Interviewer: How does a nanobody grip a surface that mixes greasy side chains with polar groups that are costly to strip of water? The target is a PknH-like extracellular domain-containing protein from Mycobacteriaceae.

Target: MGPVESQPLGGDVQPPHCTGAWGPGYRATYDGTGFTGMAIGVLAQGQAHRIAQSVLAFPDPAAAQRIYDKLIGDWNACQNTHAVFSFQGASTEIDIKTPRPIGDINTLMLVPTTSPVPGQQCERGMALRGNVIVDVRVCSPTVGSAGYSITRAIADKVR

Starting nanobody: QVQLQESGGGLVQPGGSLRLSCAASGRTAIVFIDGWFRQAPGKGREFVASIVSVGGLTDYTDSVKGRFTISRDNAKNTMYLQMNNLKPEDTATYYCARNERSLTGLSPGEYAHWGQGTQVTVSS

In silico complex, binder last:
Amino acid sequence: MGPVESQPLGGDVQPPHCTGAWGPGYRATYDGTGFTGMAIGVLAQGQAHRIAQSVLAFPDPAAAQRIYDKLIGDWNACQNTHAVFSFQGASTEIDIKTPRPIGDINTLMLVPTTSPVPGQQCERGMALRGNVIVDVRVCSPTVGSAGYSITRAIADKVR
Amino acid sequence: QVQLQESGGGLVQPGGSLRLSCAASGRTAIVFIDGWFRQAPGKGREFVASIVSVGGLTDYTDSVKGRFTISRDNAKNTMYLQMNNLKPEDTATYYCARNERSLTGLSPGEYAHWGQGTQVTVSS
Repeated sequence: MGPVESQPLGGDVQPPHCTGAWGPGYRATYDGTGFTGMAIGVLAQGQAHRIAQSVLAFPDPAAAQRIYDKLIGDWNACQNTHAVFSFQGASTEIDIKTPRPIGDINTLMLVPTTSPVPGQQCERGMALRGNVIVDVRVCSPTVGSAGYSITRAIADKVR
Repeated sequence: QVQLQESGGGLVQPGGSLRLSCAASGRTAIVFIDGWFRQAPGKGREFVASIVSVGGLTDYTDSVKGRFTISRDNAKNTMYLQMNNLKPEDTATYYCARNERSLTGLSPGEYAHWGQGTQVTVSS
């Protein structure tokens, strides 16, 4: 495995405070938070499934906890909000649903209302493990609890 | 380095069933896509089905929907393809593959790891 280059993803969300709700690893969400390392991976399985997964390391657990609490707070502030993500002249509209904690993993459903995939839904998962935030989005017409499951699988390996 | 080994192929009459297995060993990512591809003589490899390692997300080519079911046993690191109501056009060499970095998961070129193949023949 070569070096993992780790740069925040580009793009903008309106309203801006909802940026962290749309997806993991965006520049507007994580720039200035003091992370010391970031790894972002994207997998796609046809048009049916899209997985964005990330791990962000912070200097210490207190720093990670502070950012995690802020991000979950932003999810709550953005619930039931219609948002627009724009990147390089393209846009996607999304309906942000109500956050749901499942144990120590926080989840959030999103509906990309302009998606060409019929019935597309996305599930976010976010978990805190020591000085590391695990941040995931899974999109699929049959997403179920895949966001939760993938978040847990990654989080269980971080420790 | 992951290694993949198919088993379960064979000769079956039309309407019959087979279950293919793909056992994996070696180091791998936490989240990956396992897939089945098939190749009839003189044809390229075509996508059959795929499954994400966590979360149970699956995809199928149209001609097998409702007849084939892909599944995984993560404890055994083994993927399965249950093939029901087999037809002569399902005759092919079936390959399992693992993709740990994919844009679509449908193209054979996106999969870095392959098994050696198992023959499925559907004939009267």

Designer: It must match both kinds of chemistry across strands and a helix. All structures and binding outcomes here are computed, not measured. Numbering is sequential along each chain, not by an antibody scheme.

Interviewer: Start with the nanobody's Ile51 to Asn, Gly55 to Ile and Ser102 to Phe. Ile51 grazes target Gln45, Gly55 grazes Ala146 and Ser149, and Ser102 hydrogen-bonds to Ala44's backbone. Harmful or helpful?

Designer: Very harmful, the prediction says. No reliable pose emerges, so contacts cannot identify a culprit.

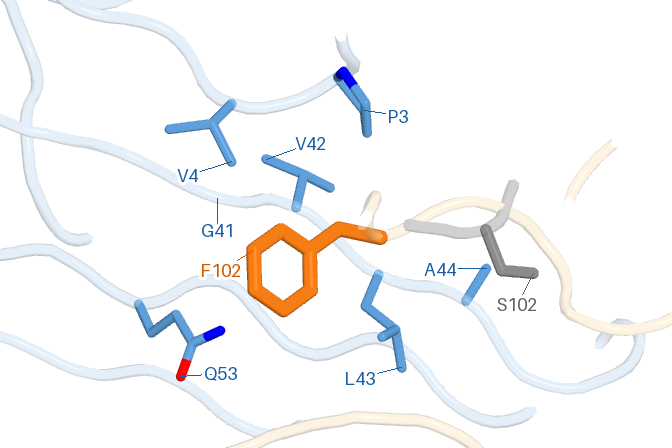
Ser102 to Phe near target Val42, Leu43 and Ala44, with the old side chain gray, the new orange and the target blue. Dashes in these pictures mark polar contacts in a single prediction; the text follows the consensus of the predictions, so the two can differ.

Interviewer: Next, Val52 to Asn, Thr58 to Tyr and Gly105 to Val. Val52 rests against target Gln45 and Ile51, Thr58's backbone bonds to His49, and Gly105 brushes Ala44. Weaker grip or stronger?

Designer: Far weaker in the model, with no dependable placement. Putting an amide against greasy Ile51 may contribute.

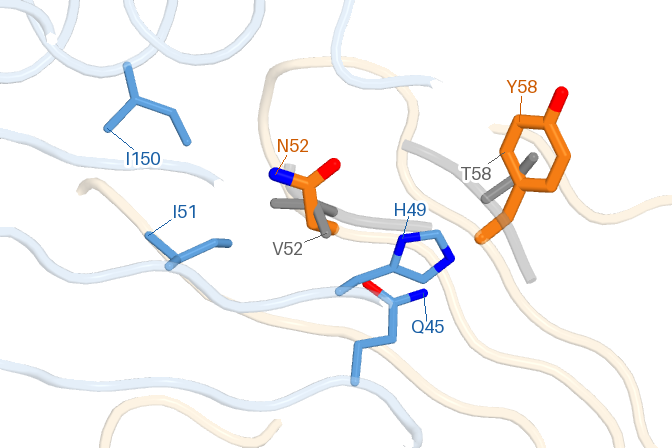
Val52 to Asn and Thr58 to Tyr, with target Gln45, His49 and Ile51.

Interviewer: Ile30 lies on the target helix at Ala153, Ile154 and Lys157. With Ile30 to Leu, Gly55 to Tyr and Gly105 to Val, does binding go down?

Designer: Yes, predicted binding plunges, and the pose is uncertain. Each variant so far replaces a glycine, perhaps costing room or backbone freedom. The starting design remains the incumbent.

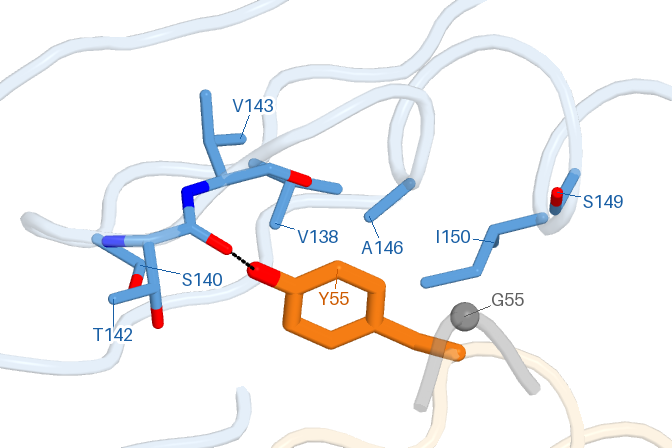
Gly55 to Tyr near target Ala146, Ser149 and Ile150.

Interviewer: Leu57 contacts target His49 and Ser140, and Leu103 skims Ala44. The effect of Leu57 to Phe with Leu103 to Val?

Designer: Neutral, as computed, so neither is kept. Phe57 adds target Val138, Ala146 and a backbone bond to Gln45, while Val103 stays peripheral. More contact need not mean a better design.

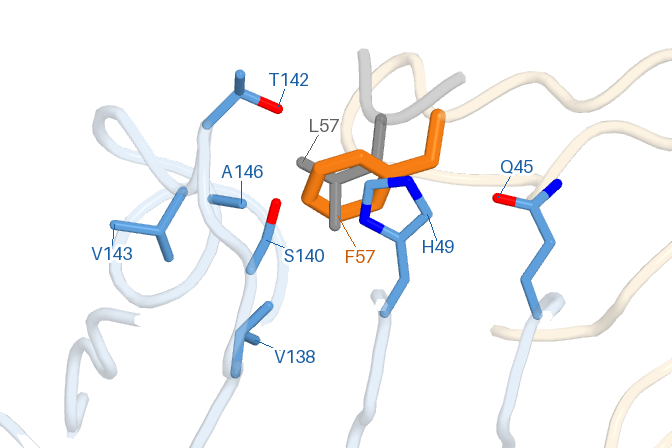
Leu57 to Phe among target His49, Val138, Ser140 and Ala146.

Interviewer: In CDR3, Arg101 hardly reaches target Met1 and Leu43. Would Arg101 to Pro, Ser102 to Phe and Leu103 to Phe compromise the hold?

Designer: Unlikely; it is predicted to tighten greatly, making this the incumbent. Pro101 settles on target Gly41 and Leu43, and Phe103 on Val4, while Phe102 finds no stable partner. The pose shifts: nanobody Ser50 loses its backbone bond to target Gln45, but Phe47 and Tyr111 engage that residue, and Pro108 meets Val42. Proline may stiffen the loop favorably, though the mutations share credit.

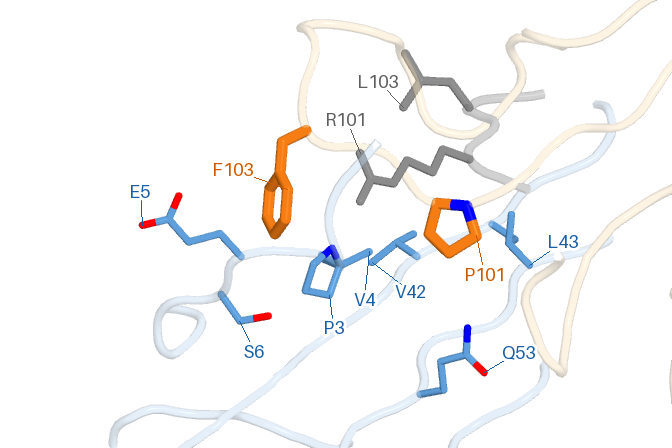
Arg101 to Pro and Leu103 to Phe, with target Val4, Val42 and Leu43.

Interviewer: Leu57 now touches target Ser140, Val143 and Ala146, while Thr104 has no lasting contact. Do Leu57 to Trp and Thr104 to Met harm or help?

Designer: They harm, apparently, in the model. Trp57 hydrogen-bonds to target Thr142 and Met104 reaches Leu9, but the pose moves and nanobody Phe47 and Ser50 leave Gln45. The gains may not repay that displacement.

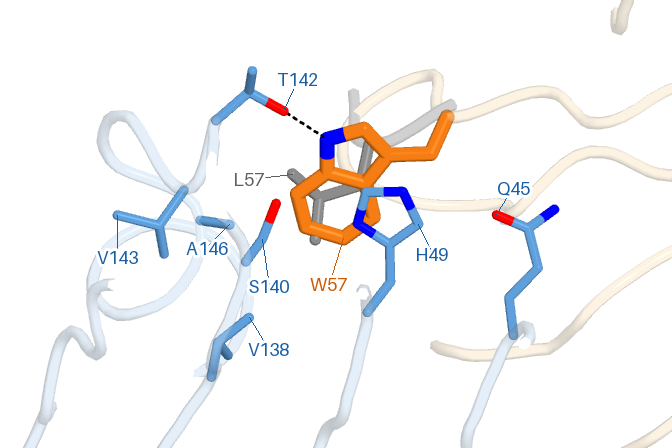
Leu57 to Trp beside target His49, Val138 and Thr142.

Interviewer: Val31 sits on target Gln53, Ile150 and Ile154; Thr104 and Leu106 hold nothing steadily. Do Val31 to Ile, Thr104 to Ser and Leu106 to Gly weaken or strengthen the grip?

Designer: They strengthen the predicted grip, and all carry forward. Ile31 adds target Leu43, and Pro101 gains Gln53. Ser104 only brushes Ile40, and Gly106 stays free. Isoleucine's extra carbon plausibly fills space between strand and helix, though it is not tested alone.

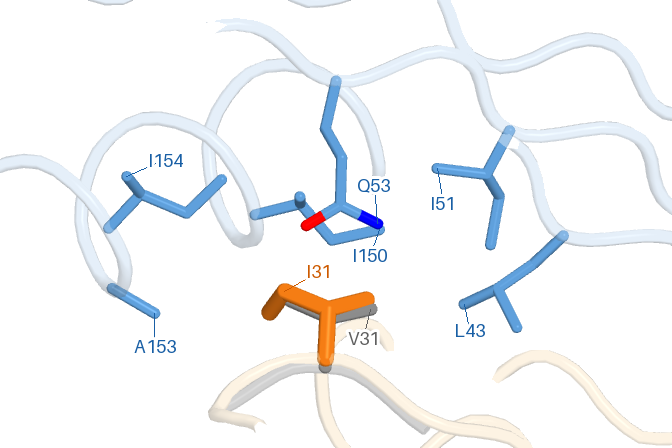
Val31 to Ile among target Leu43, Gln53, Ile150 and Ile154.

Interviewer: Here Leu57 leans on target His49, Val143 and Ala146. After Leu57 to Met and Ser104 to Gln, does binding fall?

Designer: Yes, it is expected to fall. Met57 trades His49 and Val143 for target Ile51 and Val138, and Gln104 has no consistent partner. A flexible chain may fit less snugly than leucine.

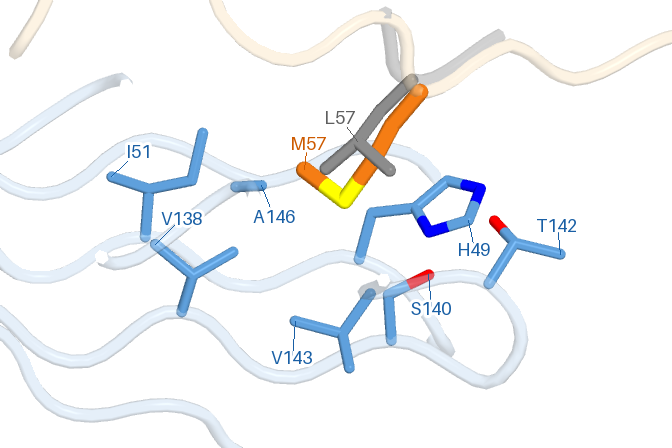
Leu57 to Met near target His49, Ile51, Val138 and Ala146.

Interviewer: Consider Ile31 to Val, Ile33 to Arg and Phe102 to Ser. Ile31 bridges strand and helix, Ile33 covers target Leu43 and Ala44, and Phe102 now bonds backbone to backbone with Val42. The effect?

Designer: Strongly negative by prediction, with no trustworthy pose. Val31 and Ser102 both appear in the starting design, so suspicion falls on Arg33, a long, charged residue on a nonpolar patch.

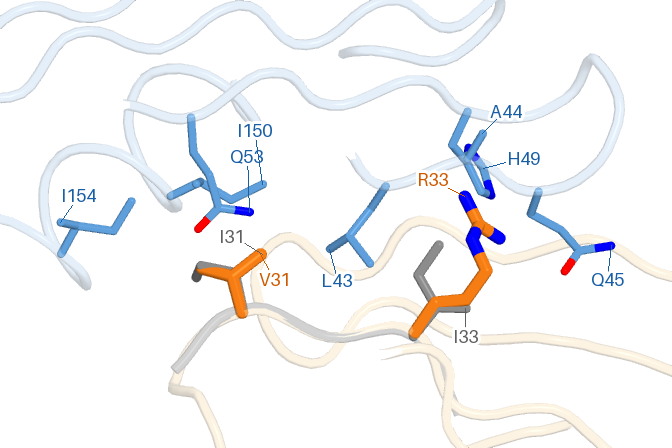
Ile31 to Val and Ile33 to Arg, overlaid on the earlier pose, with target Leu43, Ala44 and Ile150.

Interviewer: Asn99 hydrogen-bonds to the backbone of target Ala44. Would Asn99 to Lys with Phe102 to Arg loosen the hold?

Designer: Probably not; the modelled hold tightens, giving a new incumbent. Lys99 keeps that bond and also lies against Leu43, presumably using its hydrocarbon stem. Arg102 preserves the Val42 backbone bond, which needs no aromatic ring. Nanobody Asp59 gains target Gln45, while Thr58 loses its bond to His49.

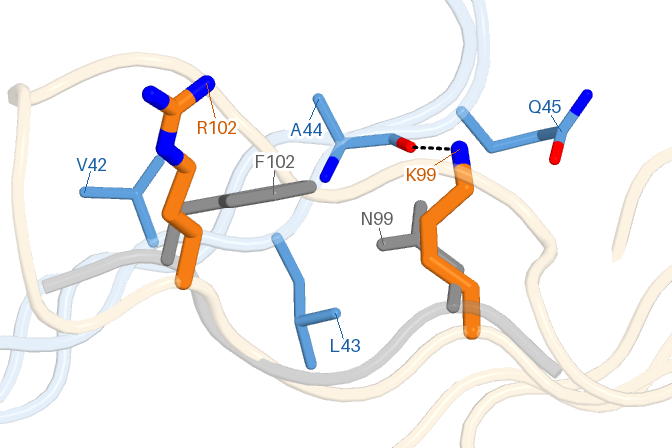
Asn99 to Lys and Phe102 to Arg along target Val42, Leu43 and Ala44.

Interviewer: Now Ile31 to Thr, Phe32 to Tyr and Val54 to Ser. Ile31 retains its bridge, Phe32 skims target Leu43, and Val54 covers Ser149, Ile150 and Ala153. Harmful or helpful?

Designer: Harmful, computationally. Thr31 hydrogen-bonds to target Gln53 but loses Ile154, Ser54 loses Ala153, and Tyr32 remains marginal. The helix seems to prefer hydrocarbon cover to small hydroxyl-bearing residues.

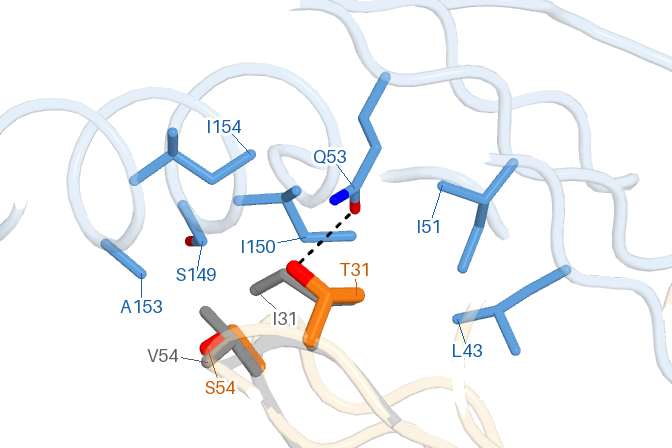
Ile31 to Thr and Val54 to Ser, with target Gln53, Ala153 and Ile154.

Interviewer: Pro101 nestles against target Gly41, Leu43 and Gln53, Ser107 grazes Val42, and Tyr111 hydrogen-bonds to Gln45. Is the grip weaker or stronger with Pro101 to Met, Ser107 to Trp and Tyr111 to Phe?

Designer: Weaker, as modelled. Met101 adds target Val42 and Trp107 still only grazes it, while Phe111 touches Gln45 without a hydrogen bond. Losing the hydroxyl or proline's rigidity could explain it.

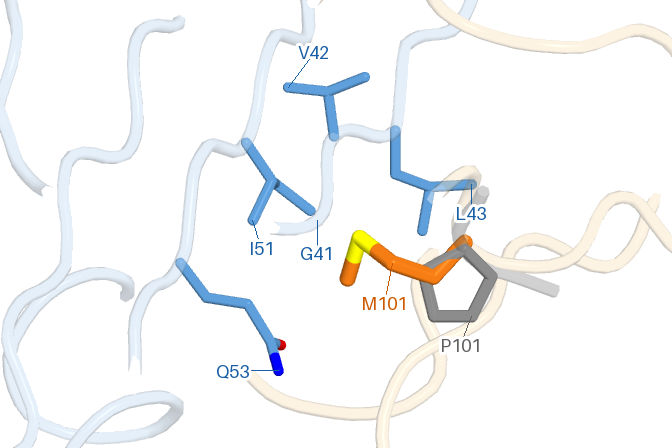
Pro101 to Met near target Gly41, Val42, Leu43 and Gln53.

Interviewer: Leu57 and Pro101 have the same partners, and Gly106 now brushes target Val42. Does binding drop with Leu57 to Ser, Pro101 to Trp and Gly106 to Phe?

Designer: Yes, steeply in the prediction, and no convincing pose remains. Two large rings may crowd CDR3 while serine gives up leucine's packing.

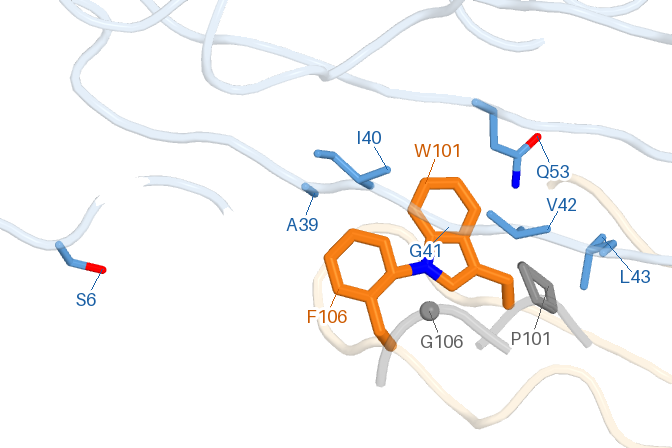
Pro101 to Trp and Gly106 to Phe near target Gly41, Val42 and Leu43.

Interviewer: Pro108 spans target Val42, Leu43 and Ala44, with Ile31 and Phe32 as before. What do Ile31 to Tyr, Phe32 to Asn and Pro108 to Val do?

Designer: The computed effect is negative. Tyr31 adds target Ile51 and a hydrogen bond to Gln53, and Asn32 stays marginal. But Val108 keeps only Ala44, and nanobody Pro101 loses Gly41 and Gln53, suggesting a poorly seated CDR3.

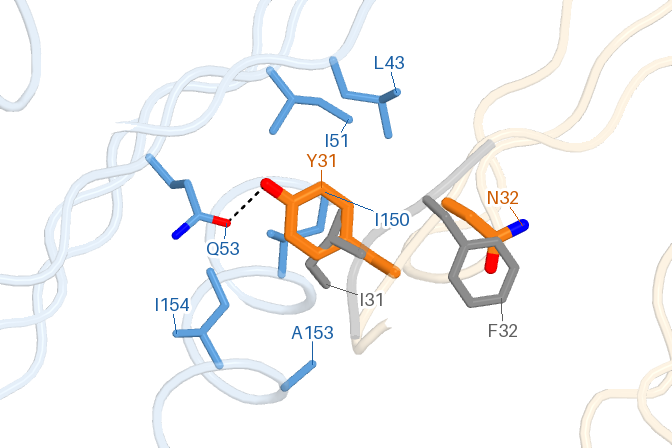
Ile31 to Tyr and Phe32 to Asn, with target Leu43, Ile51 and Gln53.

Interviewer: Val52 rests on target His49 and Ile51, and Ile31 still reaches Ile154. Would Ile31 to Leu and Val52 to Ile compromise the hold?

Designer: Yes, the model suggests so. Leu31 loses target Ile154 and Ile52 loses His49. Both remain greasy, so shape probably matters too.

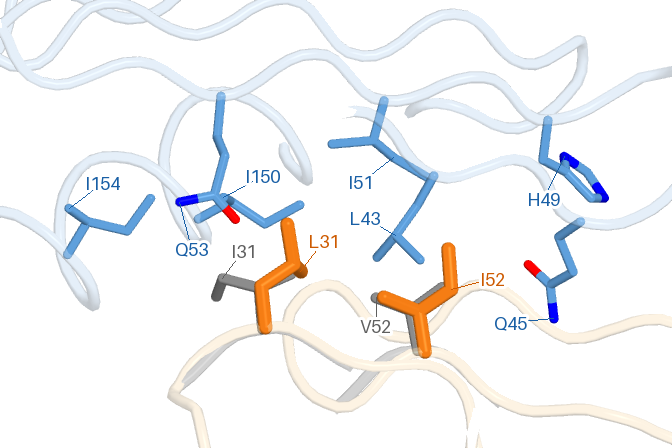
Ile31 to Leu and Val52 to Ile, with target His49, Ile51 and Ile154.

Interviewer: Asp59 lies against target Gln45 and Ala48, and Lys99 engages Leu43 and Ala44. Are Asp59 to Glu and Lys99 to Tyr harmful or helpful?

Designer: Very harmful, by prediction. Glu59 swaps its packing for a hydrogen bond to target His49, Tyr99 keeps lysine's partners, and nanobody Ile33 loses Ala44. These contacts do not explain so large a drop.

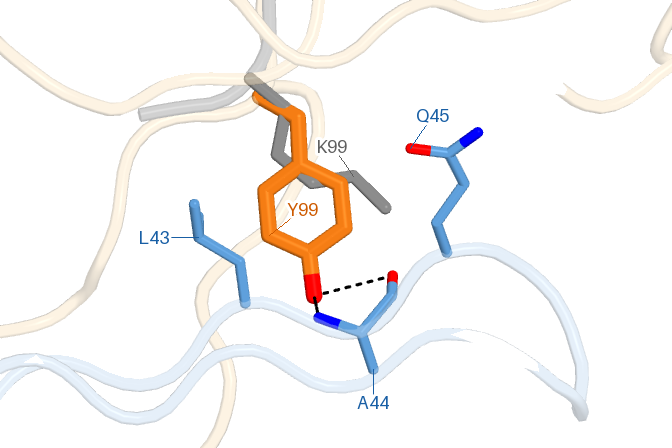
Lys99 to Tyr beside target Leu43, Ala44 and Gln45.

Interviewer: Which design comes out best?

Designer: The one carrying Ile31, Lys99, Pro101, Arg102, Phe103, Ser104 and Gly106. It is predicted to bind far better than the start, with a confidently modelled interface.

Final nanobody: QVQLQESGGGLVQPGGSLRLSCAASGRTAIIFIDGWFRQAPGKGREFVASIVSVGGLTDYTDSVKGRFTISRDNAKNTMYLQMNNLKPEDTATYYCARKEPRFSGGSPGEYAHWGQGTQVTVSS

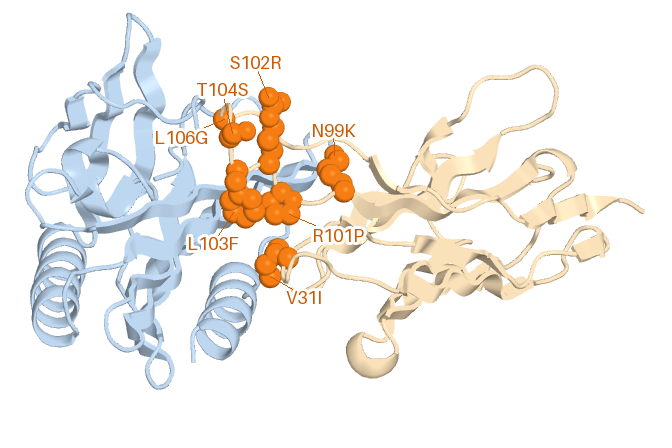
The whole final complex, target pale blue and nanobody pale orange, with side chains that differ from the start as orange spheres.

Interviewer: What does this target want from a binder?

Designer: The predictions favor well-fitted aliphatic side chains: Ile31 bridging target Leu43 and the helix, Ile30 and Val54 on that helix, Ile33 over Leu43 and Ala44, and Val52 and Leu57 around His49.

Along the target strand from Ala39 to Ala44, they favor Phe103, Pro101 and Pro108 for packing, with Lys99 and Arg102 hydrogen-bonding to its backbone. Target Gln45 suits Tyr111's hydroxyl, surrounded by the nanobody's Phe47, Ser50 and Asp59.

They disfavor charge or small polar residues on the greasy patches, replacing those prolines or glycines 55 and 105, and bulk that gains local contacts while unseating others. Because mutations come in groups, each single-position preference remains an inference.